# Substitutions in a nanobody against a helix-turn-helix protein

Our target is a helix-turn-helix domain-containing protein from Comamonadaceae.

Target sequence: MSTTDTLKNRLDLSRLVELDCQLREFAVLRNSPAPRSGWIKAVRLALGMTAPALARRINISPQGLRQLEQSEVDGSISLNTLSRIAAGLDCEVRYVLIPRTSLVDQLLNRFLESGKASLVSESHTMRSGSGSGDNVVTLAALLEQRDLRSLW

Starting nanobody, numbered sequentially along the chain: QVQLVESGGGLVQAGDSLTLSCAASGRTSSIKANGWFRQHPGKEREFVASIFSRSGSTYYADSVKGRFTISRDDVKNMVYLQMNSLKPEDTAVYYCAALVLSDYSGSFTALLYWGQGTQVTVSS

Co-folded model of the target and the binder:
């Protein structure tokens, strides 16, 4: 592997680890599902705001608002529309992609899936070694010979 | 320095279930992930399932999702593949694998160890 490829792998790994750390902070959201009625209705009811009142604040009909509340529950509402309604509640919409596992684990599994991780000799051959570190160190070791793009 | 021994293969009928086992010995604390692969006659070895030792994350090939389950018993150093709703297309030699992080002279090497394989045959 050339010096340029090694530097690229270090940069890509650094970006990956940083993103994985950021997303880990949001993993708790897996245990906090949205209200069954959706966030629009939950928030406006908590504020004591009727559907007609919120509809007025965002210049739509009350029936239009109720349709949009259902569209949130159905998952068909656009982010842009949801943001407009949220502004009427003095809220903002944030979203995040939460990995089912982690990004590091996903990439490690791509190496494992390929069956082309650095292979050991015959299946019965013993090899002395001292295992330490975490999935980041394991991924770094595998990237000594390959780059991340080759995994896809 | 990890040894893997598969067991539990055999001849079954379509629709049956079968559990494969993989006993790991040696420096098992070095294992970062375990996997199951299979090799159909005349074809290359293909991925079936994996499980990561610390996170517990699992992954499955699309062809086995919902039918196969990988699990670990850390106390016994065993990895299992529960295979349900078996099809003739599942006929293959099944291999246990371990992804091991090895420290060598100030650097680390990721190594993939393999068992000898166990035959699974699913008749129609």
């Amino acid at each position: 592997m050339s010096t340029t490829d090694t530097l690229k792998n270090r940069l890509d790994l650094s970006r990956l680890v940083e993103l994985d750390c950021q997303l880990r902070e949001f993993a708790v959201l897996r245990n906090s599902p949205a209200p069954r009625s959706g966030w629009i209705k939950a928030v406006r009811l908590a504020l004591g705001m009727t559907a007609p009142a919120l509809a007025r604040r965002i210049n739509i009909s009350p029936q239009g608002l109720r349709q949009l509340e259902q569209s949130e529950v159905d998952g068909s509402i656009s982010l842009n529309t949801l943001s407009r309604i949220a502004a009427g509640l003095d809220c903002e919409v944030r979203y995040v992609l939460i990995p089912r596992t982690s990004l590091v684990d996903q990439l490690l599994n791509r190496f494992l899936e390929s069956g082309k991780a650095s292979l050991v000799s015959e299946s019965h051959t013993m090899r002395s070694g001292s295992g330490s570190g975490d999935n980041v160190v394991t991924l770094a070791a595998l990237l000594e010979q390959r780059d991340l793009r080759s995994l896809w | 320095q990890v040894q893997l021994v598969e067991s539990g293969g055999g001849l079954v009928q379509a629709g049956d279930s079968l559990t494969l086992s993989c006993a790991a010995s040696g420096r098992t604390s070095s294992i970062k992930a375990n996997g199951w692969f299979r090799q159909h006659p005349g074809k290359e070895r293909e991925f079936v399932a994996s499980i990561f030792s610390r996170s517990g994350s699992t992954y499955y090939a699309d062809s086995v999702k919902g039918r196969f389950t990988i699990s670990r018993d850390d106390v016994k150093n065993m990895v299992y593949l529960q295979m349900n709703s078996l099809k003739p297309e599942d006929t293959a030699v099944y291999y246990c694998a371990a992804l091991v992080l090895s420290d060598y002279s100030g650097s680390f090497t990721a190594l993939l160890y393999w068992g000898q394989g166990t035959q699974v045959t699913v008749s129609s």

Every structure and every effect on binding here is a computer model's prediction, with nothing measured.

## S to R at position 50, S to N at position 55

We begin with two substitutions in CDR2, and the mutant is predicted to bind far more weakly than the starting nanobody. Binder S50 originally hydrogen-bonds to target N109, and binder S55 to target D105. Larger side chains may crowd this target helix, but the mutant cannot be placed reliably, and we cannot blame either substitution alone.

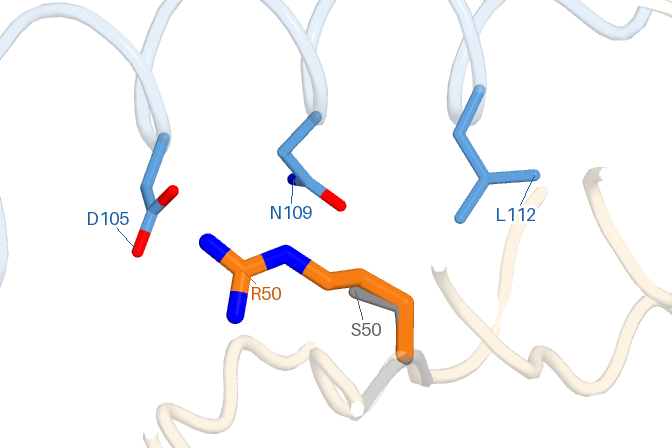
S to R at position 50 on the earlier pose, with the old side chain gray, the new one orange, and target D105, N109 and L112 blue. These views use one predicted model apiece and draw its polar contacts as dashes; the discussion ignores those that don't recur across predictions.

## F to L at position 108

With this CDR3 substitution, predicted affinity is essentially unchanged. The phenylalanine rests against target V137, while the leucine reaches both V137 and A141. The pose shifts, though, and binder L101 loses target V137. Perhaps gain and loss cancel. The starting nanobody remains the current lead.

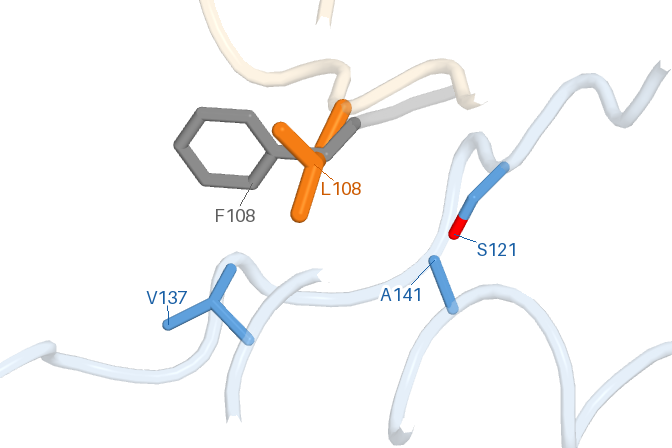
F to L at position 108, with the old binder laid onto the new pose, beside target S121, V137 and A141.

## Y to L at position 59

Put leucine at this CDR2 position, and predicted affinity falls sharply. The tyrosine lies against target T101, D105, Q106 and N109, hydrogen-bonding to T101 and the backbone of Q106. The mutant has no dependable pose. Leucine removes both ring and hydroxyl, so either loss could matter.

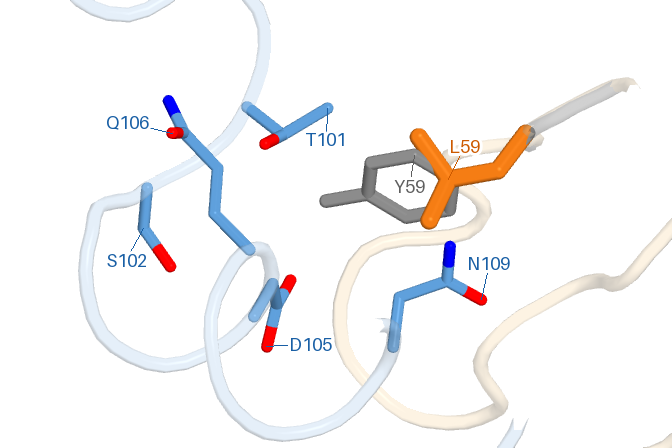
Y to L at position 59, overlaid on the earlier pose near target T101, D105, Q106 and N109.

## Y to F at position 59

With phenylalanine there instead, the nanobody is predicted to bind more tightly, and this becomes the current lead. The ring keeps all four target neighbours, although both hydrogen bonds go, the pose shifts, and binder F37 leaves target G115. We can infer that this patch favors a broad, flat ring and that the hydroxyl is dispensable.

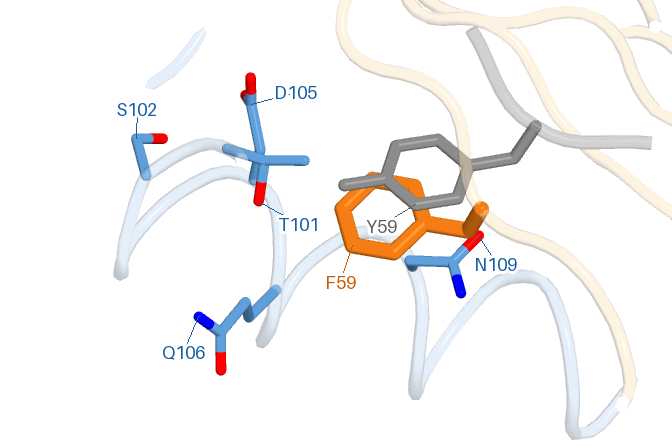
Y to F at position 59, with target T101, D105, Q106 and N109.

## S to H at position 55, F to H at position 59

Two histidines in CDR2 give a mutant predicted to bind much more weakly than the current lead. No trustworthy pose emerges, so we reason from the old contacts. Histidine may be too large to reproduce binder S55's hydrogen bond to target D105, or too polar to replace binder F59 against the helix.

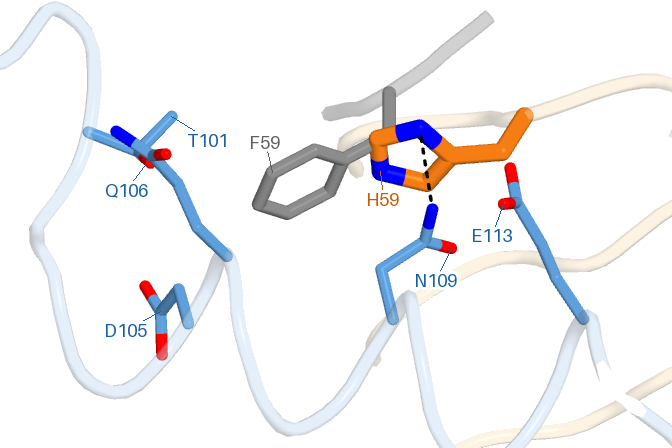
F to H at position 59, with target T101, D105, Q106, N109 and E113.

## K to W at position 32, S to T at positions 57 and 107, L to N at position 112

These substitutions span all three CDRs, and predicted affinity drops steeply. In the current lead, K32 forms a salt bridge with target D134, S57 hydrogen-bonds to target D105, and S107 touches target S123. Binder L112 meets the target's own L112 and G115. Losing a charge pair and a hydrophobic contact could both hurt, but the mutant's placement is too uncertain to tell.

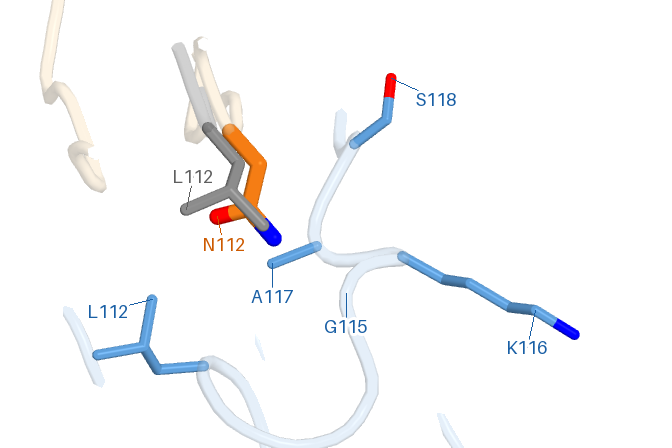
L to N at binder position 112, with target L112, G115 and A117.

## S to F at position 50, L to F at position 111

With a new phenylalanine in both CDR2 and CDR3, the nanobody is predicted to bind far more weakly. Binder S50 hydrogen-bonds to target N109, and binder L111 leans on target S118. We get no reliable new pose. Phenylalanine cannot supply that hydrogen bond and needs more room, a plausible cause, though position 111 may contribute.

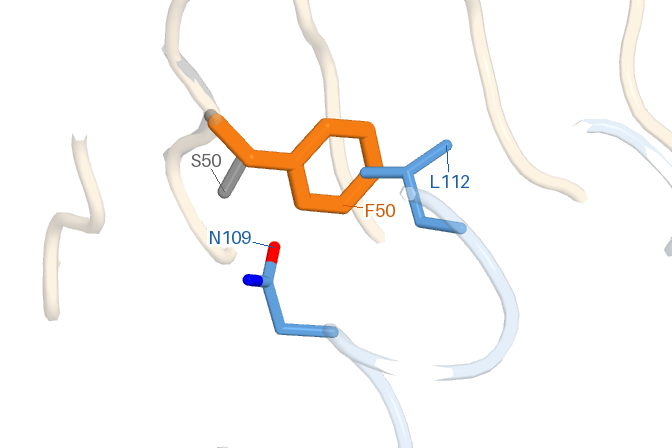
S to F at position 50, overlaid on the earlier pose beside target N109 and L112.

## K to Y at position 32, S to N at position 50, L to K at position 101, L to R at position 111

Again all three CDRs change. Predicted affinity rises, and we carry all four substitutions forward. Follow target D134: its salt bridge passes from binder K32 to the new K101, whose leucine predecessor touches target T138. Binder Y32 now hydrogen-bonds to D134 as well. Binder N50 keeps the hydrogen bond to target N109 and also reaches target L112, while binder R111 only grazes target A117 and S118.

Elsewhere, the gains include a backbone hydrogen bond between binder L112 and target A117, although binder F108 and A110 lose target V137 and L142, respectively. Better polar pairing may explain the result, but the credit belongs to the group.

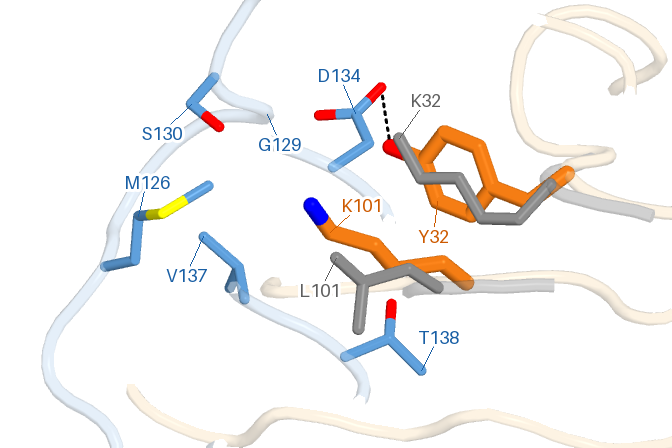
L to K at position 101 and K to Y at position 32, with target D134, V137 and T138.

## N to W at position 50, S to E at position 55, F to Y at position 108, R to G at position 111

This mutant of CDR2 and CDR3 is predicted to bind much more weakly, and its pose is unresolved. Tryptophan may not fit where binder N50 meets target N109, and glutamate at 55 would bring negative charge toward target D105. Binder F108 now nestles among target L119, T138 and A141, where a hydroxyl could be unwelcome. Binder R111 has little contact to lose.

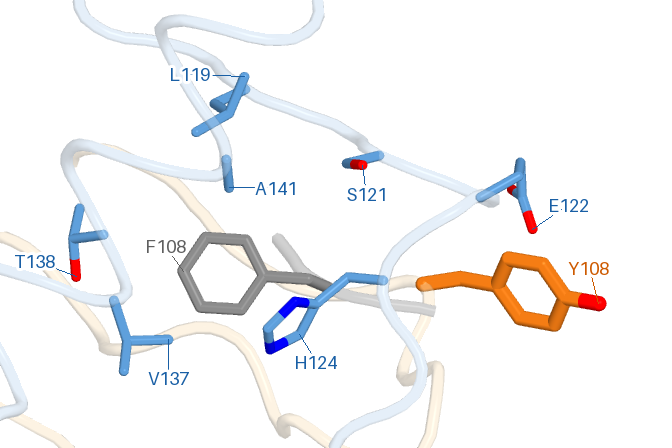
F to Y at position 108, overlaid on the earlier pose among target L119, S121, T138 and A141.

## S to W at position 53, Y to G at position 104, S to T at position 107

One substitution in CDR2 and two in CDR3 raise predicted affinity, and this mutant becomes the current lead. Binder positions 53 and 104 make no consistent target contact before or after. Binder S107 lies against target E122, whereas T107 merely brushes target V120, S121 and E122. These contacts do not explain the gain.

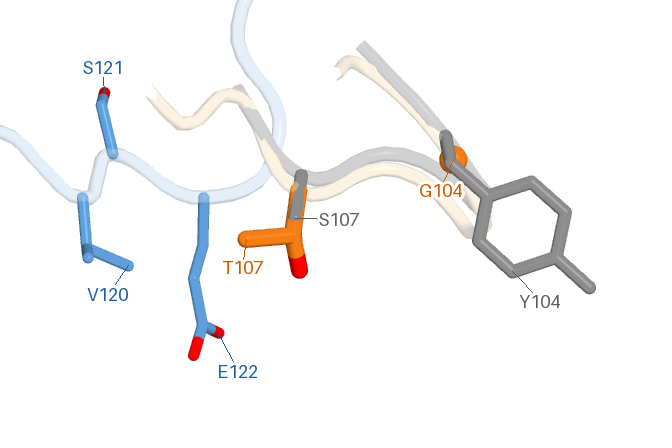
S to T at position 107 and Y to G at position 104, with target V120, S121 and E122.

## F to Y at position 52, D to L at position 103

For this pair, in CDR2 and CDR3, predicted affinity falls a long way. Binder F52 sits against target D105, L108, N109 and N135, while binder D103 scarcely reaches target M126. That makes position 52 the likelier cause, but with two substitutions and no credible pose, this mutant cannot settle it.

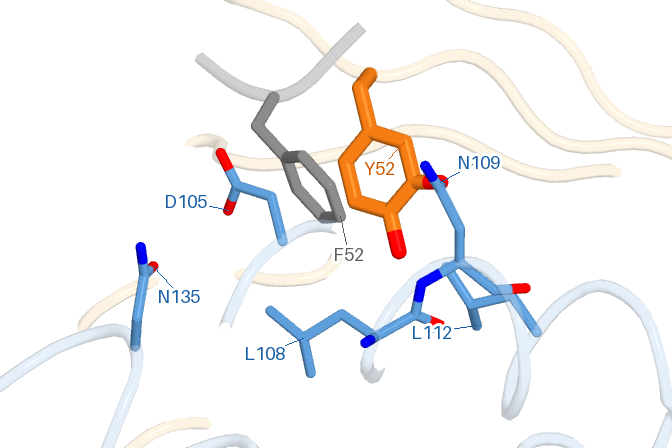
F to Y at position 52, with target D105, L108, N109 and N135.

## F to L at position 52

Now position 52 changes alone, and the mutant is predicted to bind far more weakly. The phenylalanine spans four target residues; with leucine, the complex cannot be modelled with confidence. Being hydrophobic is apparently not enough, and the ring's size and shape probably matter.

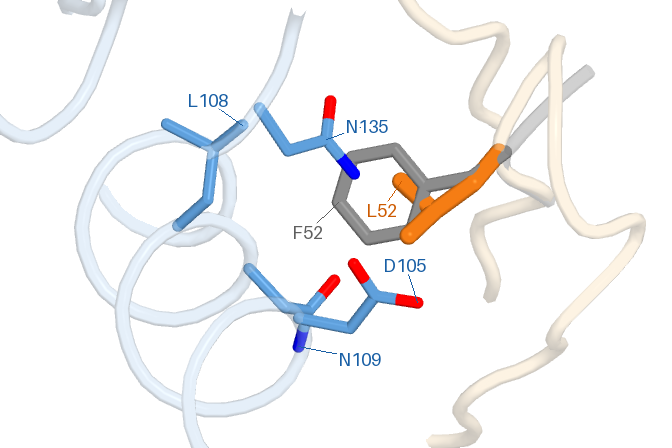
F to L at position 52, overlaid on the earlier pose near target D105, L108, N109 and N135.

## Y to I at position 32, R to E at position 54

Changed in CDR1 and CDR2, this mutant is predicted to bind more tightly and takes over as the current lead. Binder R54 hydrogen-bonds to the backbone of target G131. Its replacement instead lies against target G133 and D134 and hydrogen-bonds to the backbone of D134 and N135. Those two residues begin a helix, where free backbone NH groups often welcome a carboxylate.

Binder I32 keeps the tyrosine's contact with target T138 without its hydrogen bond. Binder A110 gains packing against target L119, and binder F52 loses target N135. Capping the helix is an attractive explanation, though neither substitution is tested alone.

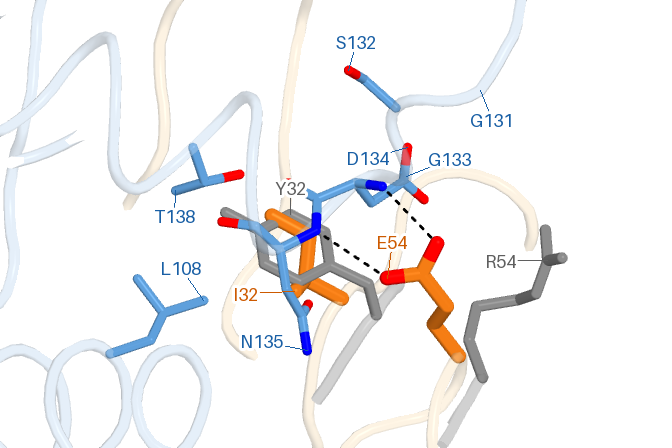
R to E at position 54 and Y to I at position 32, with target G131, G133, D134, N135 and T138.

## F to Y at position 52

Here tyrosine comes in by itself, and predicted affinity plunges. Binder F52 covers target D105, L108 and N109, but Y52 holds no lasting contact. The pose shifts, binder I32 loses target T138, and framework residues F37 and F47 both lose target L112. The site seems unable to accommodate even an added hydroxyl, which could also account for the earlier pair containing this substitution.

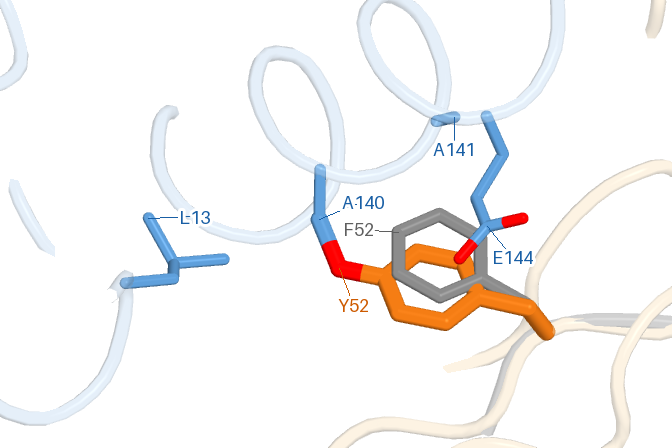
F to Y at position 52, with the old binder laid onto the new pose and target L13, A140, A141 and E144 drawn.

## N to R at position 50, F to H at position 108, R to F at position 111

With these substitutions in CDR2 and CDR3, the nanobody is predicted to bind much more weakly and has no convincing pose. Arginine may overfill the space binder N50 occupies beside target N109 and L112. Histidine may be too polar to replace binder F108 among target L119, H124, V137, T138 and A141. Binder R111 only skims the target, but we cannot separate the three effects.

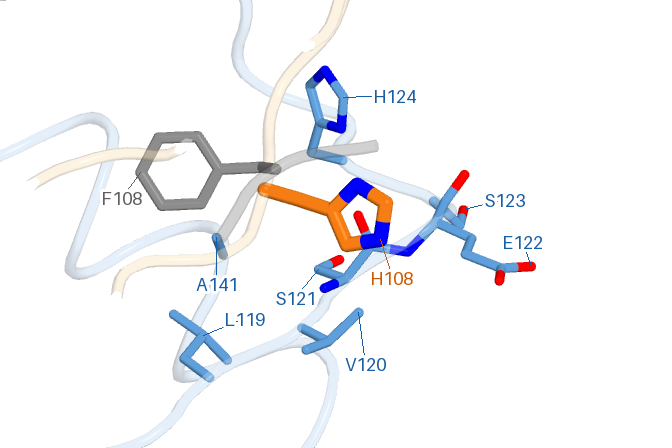
F to H at position 108, overlaid on the earlier pose near target L119, S121, H124 and A141.

## What this target wants from a binder

Our best design is the mutant that adds Y to I at position 32 and R to E at position 54. It also carries N50, W53, F59, K101, G104, T107 and R111, and is predicted to bind far more tightly than the starting nanobody.

Final sequence: QVQLVESGGGLVQAGDSLTLSCAASGRTSSIIANGWFRQHPGKEREFVANIFWESGSTFYADSVKGRFTISRDDVKNMVYLQMNSLKPEDTAVYYCAALVKSDGSGTFTARLYWGQGTQVTVSS

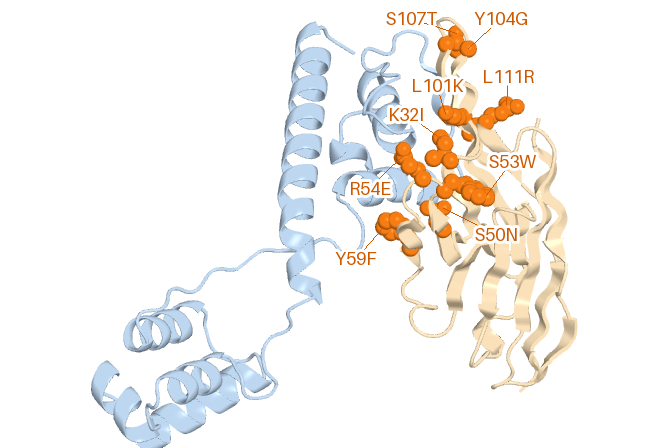
The whole final complex, with the target pale blue, the binder pale orange, and side chains that differ from the start as orange spheres.

So what do the predictions favor? Against the target helix around D105 and N109, they favor phenylalanines at binder positions 52 and 59, supported by compact hydrogen-bonding residues: asparagine or serine at 50, and serines at 55 and 57. Binder F37, F47, L99 and L112 add a hydrophobic cluster around target L112.

Near target D134, they favor a lysine at binder position 101 for the salt bridge and a glutamate at 54 for the backbone, although both arrive with other substitutions. In CDR3, binder F108, A110 and L112 form backbone hydrogen bonds with target S121, L119 and A117. Position 108 seems to suit a hydrophobic side chain, with leucine matching phenylalanine in the starting nanobody.

The predictions argue most clearly against leucine at binder position 52 or 59, and tyrosine at 52. Bulky residues at 50, replacements for serine at 55 and polar rings at 108 also look risky, but we see those only in combination.